Student: A phenylalanine on one of the target's helices sits at the heart of this site. The target is a winged helix-turn-helix transcriptional regulator, and the binder is a nanobody.

Target: MIDVMGQDKLTEKIIKLLREDPGQSVKELARKLGVNRIFLSGYLKALESQGYIRSKQIGPARVYFNSDRGRGRT

Starting nanobody: EVQLVESGGGVVQPGGSLRLSCAASGFSSSNKVLYWYRQAAGIERELIASIDFYGNAEYVDSVKGRFTISRDNSENTMYLQMNSLRAEDTGLYYCAALDVDRRLGGITIYWGQGTLVTVSS

Tutor: That is target F39, flanked by greasy I38 and Y43, with charged R37 and K45 nearby. Numbering runs sequentially along each chain, not by an antibody scheme. All structures and outcomes here are computed, so read every binding effect as a prediction. Each variant is compared with the parent, the best design so far.

Student: Is the S50Y+L104R variant worth pursuing for binding?

Tutor: No, it is predicted to bind worse. In CDR2, S50 only grazes target I38, whereas tyrosine lies against I38, S41, G42 and K45 and hydrogen-bonds to S41. Position 104 in CDR3 has no lasting contact either way. The added contacts don't explain the decline.

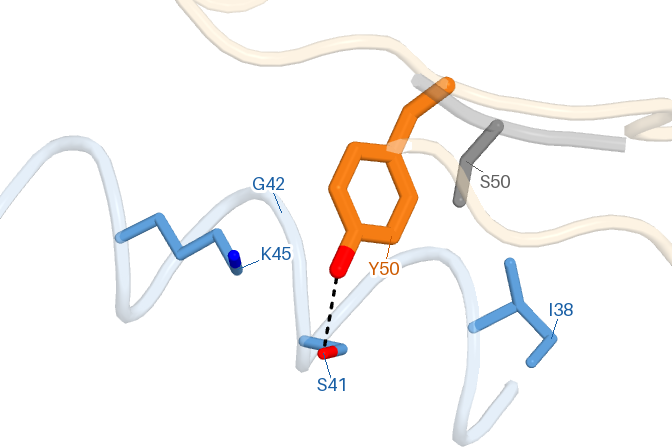
S50Y, with the old side chain gray, the new one orange, and target I38, S41, G42 and K45 blue. These views use one predicted model apiece and draw its polar contacts as dashes; the discussion ignores those that don't recur across predictions.

Student: Would G106R+I107T tighten or loosen the grip?

Tutor: Neither, by prediction. In CDR3, R106 gains a salt bridge with target D8, while T107 keeps target Q7 and Y43 but loses isoleucine's contact with target L47. Gain and loss may cancel.

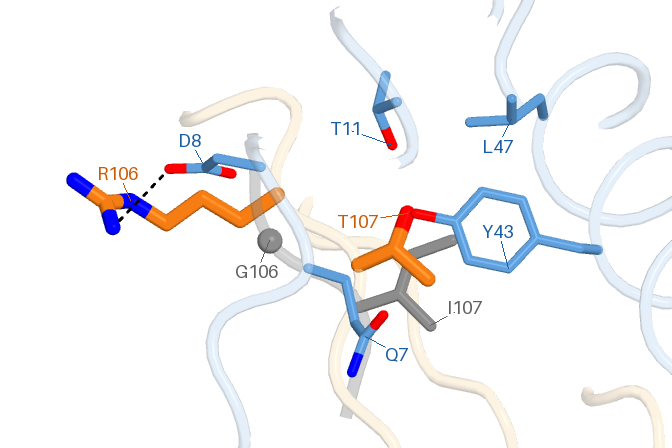
G106R+I107T beside target Q7, D8, Y43 and L47.

Student: Would swapping the parent for Y35L+R102H improve our hit?

Tutor: No, it is a large predicted setback, with no reliable bound arrangement. The parent's Y35, in CDR1, rests on target F39 and hydrogen-bonds to its backbone, while R102 in CDR3 only skims target Q50 and Y52. Leucine's side chain cannot make that bond, a plausible cause.

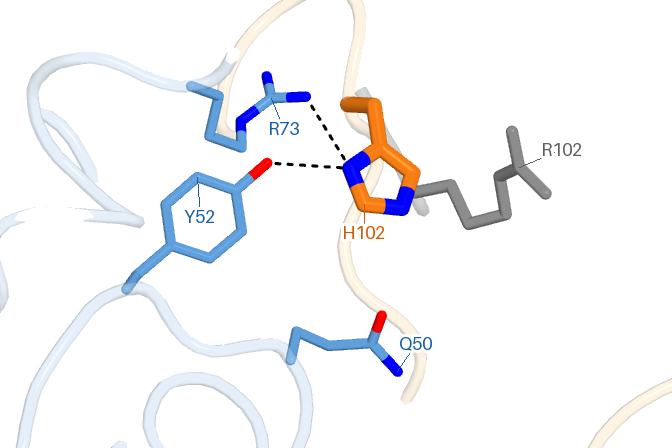
R102H near target Q50 and Y52.

Student: Is V33A+G105R+I109Y worth pursuing?

Tutor: No, modelled binding is far worse, and its placement is uncertain. In the parent, CDR1's V33 covers target G42; in CDR3, I109 meets target V4 and G105 brushes target Q7 and T11. Alanine may leave a gap, or the larger residues may crowd the interface.

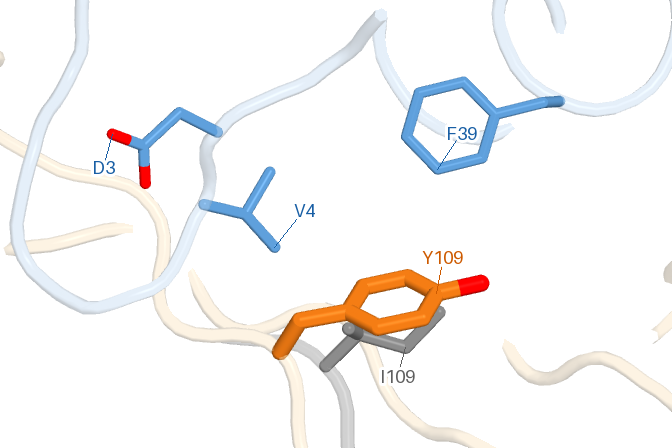
I109Y near target D3, V4 and F39.

Student: Would D52K+N56Y tighten or loosen the grip?

Tutor: Loosen it greatly, the prediction says, leaving no trustworthy complex. In CDR2, D52 forms a salt bridge with target K45, while N56 has no regular partner. Lysine would set two positive charges together, so repulsion is a likely reason.

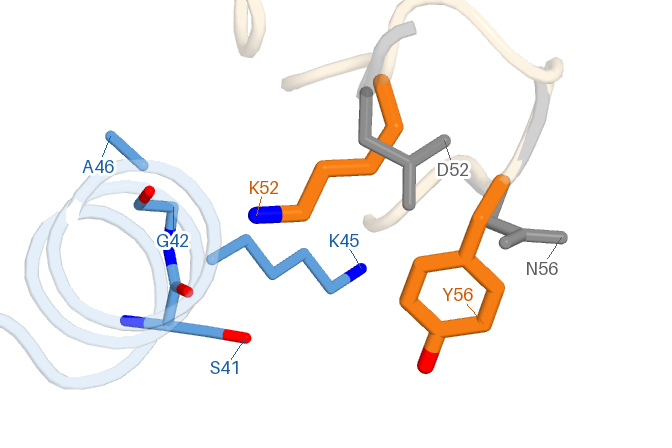
D52K+N56Y laid onto the parent's pose, near target S41, G42, K45 and A46.

Student: Would trading the parent for E58V+G105N help?

Tutor: No, expect a large setback, with no dependable pose. CDR2's E58 pairs with target R37, leans on I38 and hydrogen-bonds to S41. Valine can supply neither polar interaction, though losing the flexible glycine at binder position 105 may also matter.

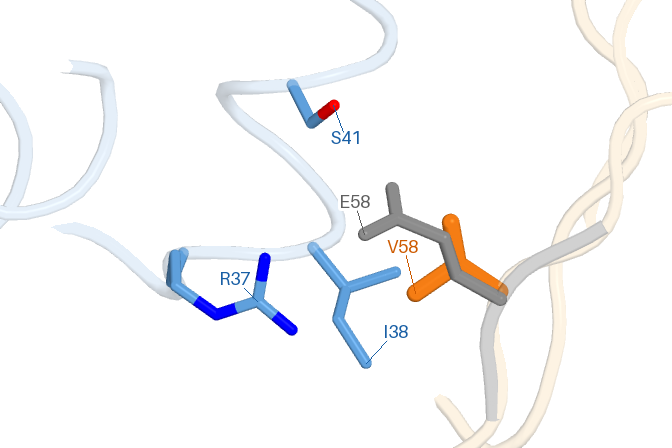
E58V laid onto the parent's pose, near target R37, I38 and S41.

Student: Is Y35Q+G105K worth pursuing?

Tutor: No, it is predicted to bind far worse and finds no convincing fit. Glutamine can hydrogen-bond but lacks the ring that Y35 sets against target F39. Lysine also adds bulk where glycine sits near target Q7 and T11, so the blame cannot be divided.

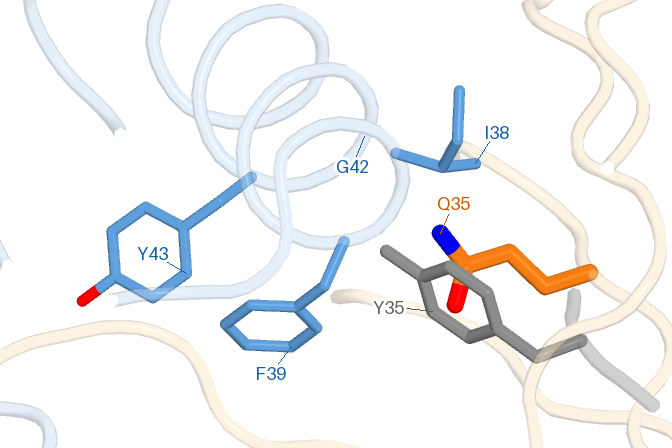
Y35Q beside target I38, F39, G42 and Y43.

Student: Would Y35G+R102H+I107T tighten or loosen the hold?

Tutor: Loosen it sharply, by prediction, with no settled pose. Glycine removes the ring and hydroxyl facing target F39, threonine offers less greasy surface to target Y43 and L47, and histidine alters a marginal contact. Every variant lacking Y35 fares badly, which suggests it matters, although none replaces it alone.

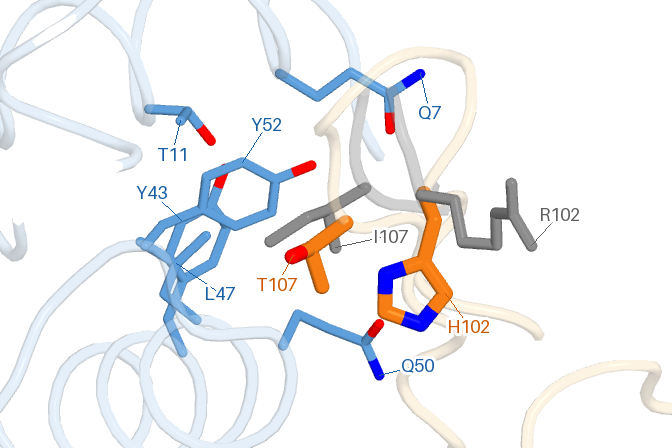
R102H+I107T laid onto the parent's pose, near target Y43, L47, Q50 and Y52.

Student: Would swapping the parent for G106Y+T108V improve our hit?

Tutor: No, it is predicted to be a lateral change. Y106 lies against target D8, which glycine hardly reaches. V108 trades a backbone hydrogen bond to target Q7 for packing against V4, and binder Y110 picks up target I2. This stretch of CDR3 seems tolerant.

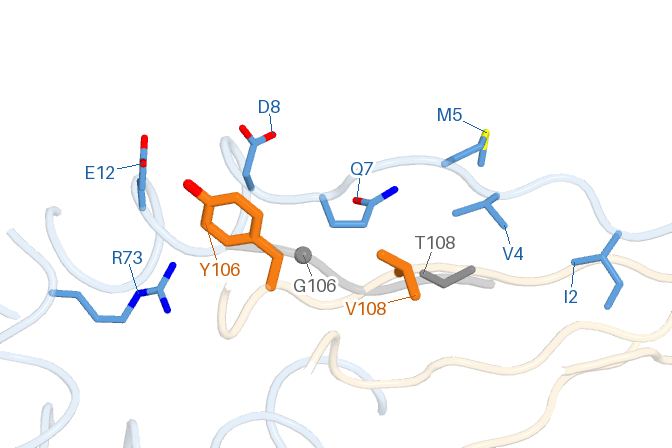
G106Y+T108V near target I2, V4, Q7 and D8.

Student: Is S50I+D52Q+G105R worth pursuing?

Tutor: No, computed binding is worse. I50 sits more fully on target I38, and R105 just brushes target D8 and Y52. Q52 still touches target K45 but loses the salt bridge, and binder L98 leaves target F39. Those losses may outweigh the new packing.

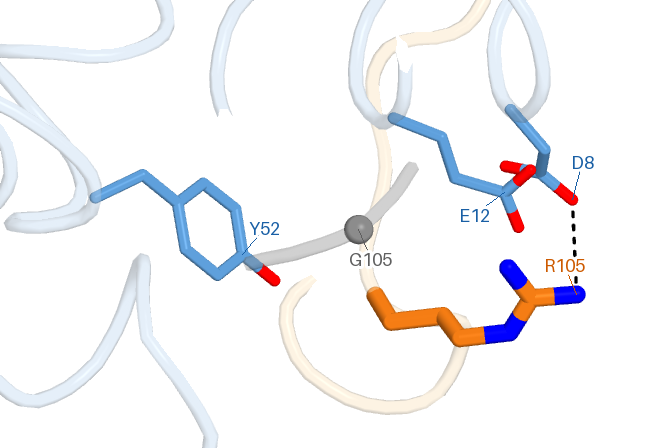
G105R near target D8, E12 and Y52, with the parent laid onto the new pose.

Student: Would S50T+F53E tighten or loosen the grip?

Tutor: Loosen it a great deal in the model, which cannot place it reliably. CDR2's F53 rests against target S49, and glutamate puts a charge where that ring sits, perhaps at a cost. Threonine's extra methyl near target I38 could contribute too.

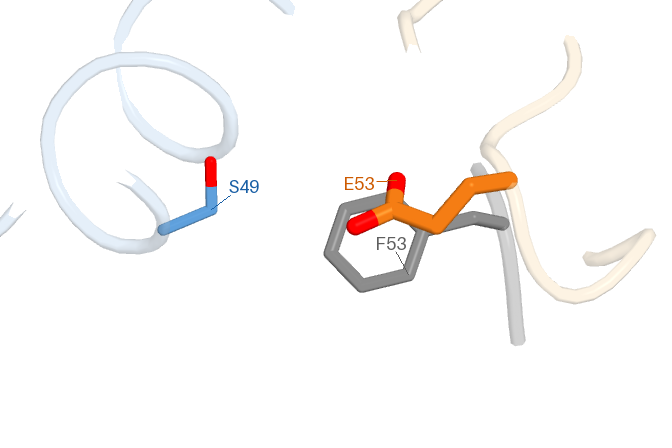
F53E beside target S49.

Student: Would exchanging the parent for D101N+G106R improve our hit?

Tutor: Yes, it is a predicted improvement and becomes the parent. In CDR3, D101 has no stable contact, while N101 lightly touches target Q50. R106, like the glycine before it, only grazes target D8. Such faint contacts explain little, though a more positive loop may suit that acidic neighbour.

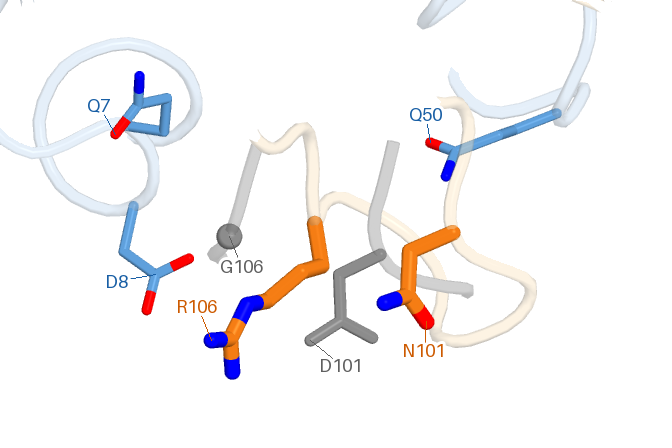
D101N+G106R near target Q7, D8 and Q50.

Student: Is A57T+G105R worth pursuing on this parent?

Tutor: Yes, it is predicted to bind better, and both replacements carry forward. Position 57 in CDR2 makes no steady contact before or after. In this parent, G105's backbone hydrogen-bonds to target T11; R105's backbone bonds to target Y52 instead, and the residue also packs against it. That may help, but G105R also appears in variants that lose ground, so any benefit seems to depend on its company.

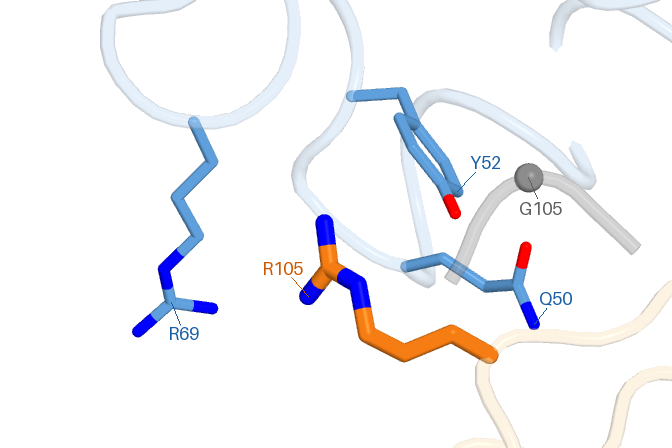
G105R near target Q50, Y52 and R69, with the parent laid onto the new pose.

Student: Would L98Y+I107D tighten or loosen the grip?

Tutor: Loosen it severely, by prediction, and no credible complex emerges. In the parent's CDR3, L98 nestles against target F39 and Y43, and I107 against target Y43, A46 and L47. Aspartate would bring charge into this hydrophobic patch, and tyrosine may be too large.

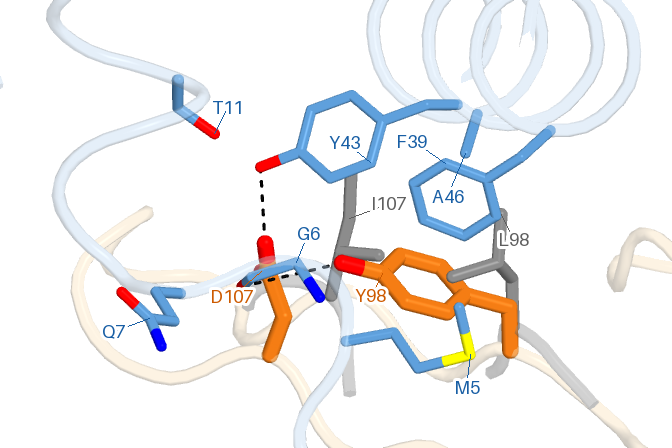
L98Y+I107D near target Q7, F39, Y43 and A46.

Student: Would swapping the parent for S29I+S30R+I109L improve our hit?

Tutor: Yes, an improvement is predicted, making this the parent. Positions 29 and 30 in CDR1 have no lasting contact in either form. I109 touches target D3, Q7 and F39, whereas L109 keeps only F39. The contacts don't account for the gain.

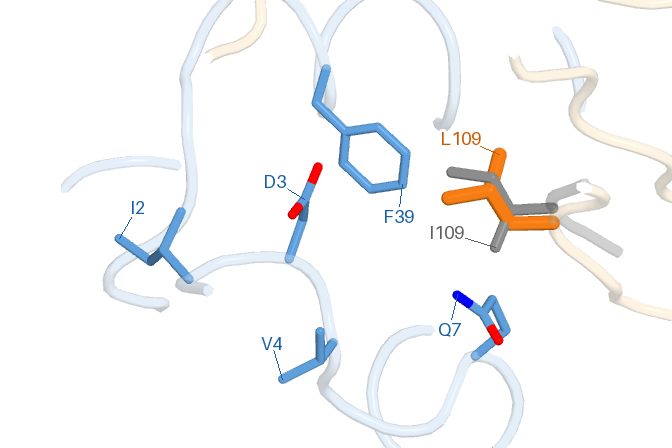
I109L near target D3, Q7 and F39.

Student: Is F53I+Y59S worth pursuing?

Tutor: No, predicted binding is far worse. The parent's F53 spans target K45, A46 and S49, but isoleucine scarcely reaches S49. Position 59 in CDR2 only skims target I38 either way, so the lost ring at 53 is the likelier cause.

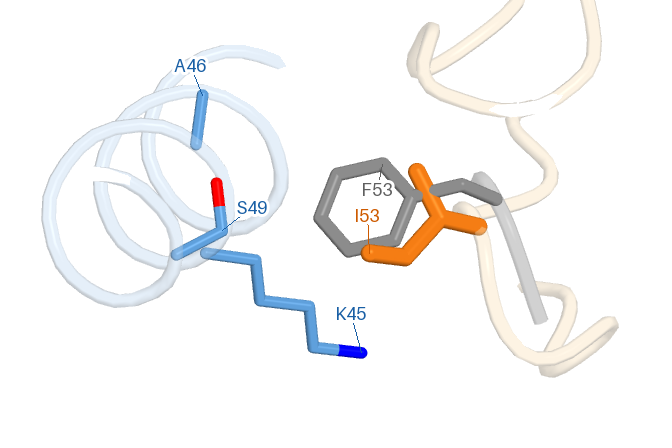
F53I beside target K45, A46 and S49.

Student: Which design comes out best overall?

Tutor: The one carrying S29I+S30R+A57T+D101N+G105R+G106R+I109L. It is predicted to bind far better than the start, with a confidently modelled interface.

Its sequence: EVQLVESGGGVVQPGGSLRLSCAASGFSIRNKVLYWYRQAAGIERELIASIDFYGNTEYVDSVKGRFTISRDNSENTMYLQMNSLRAEDTGLYYCAALDVNRRLRRITLYWGQGTLVTVSS

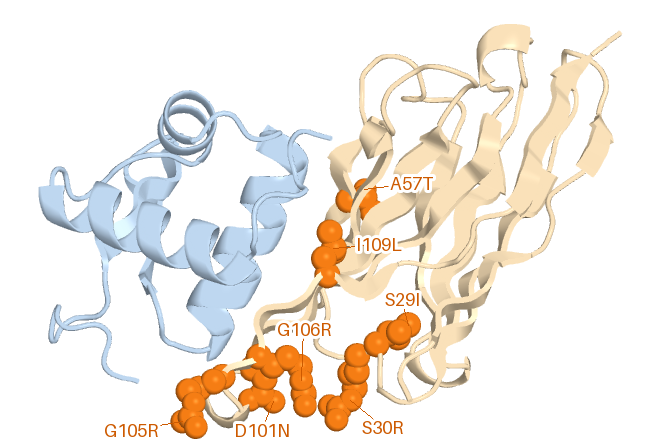
The whole final complex, with the target pale blue, the binder pale orange and side chains that differ from the start as orange spheres.

Student: What does this target want from a binder?

Tutor: The predictions favor hydrophobic cover along the target's F39 helix, with matching charges at its sides. That means binder Y35 for packing and a hydrogen bond at target F39, an aromatic F53 across target K45, A46 and S49, and acidic D52 and E58 facing target K45 and R37. Aliphatic side chains at binder positions 33, 47, 98, 100, 107 and 109 fill out the surface, while binder R102 reaches target Q50, G51 and Y52.

They also favor a more positive CDR3 in some combinations, though replacements come in groups and none earns sole credit. They argue against removing the rings at 35 and 53, giving up either acid, putting a charge at 107, or assuming that more contacts make a better design.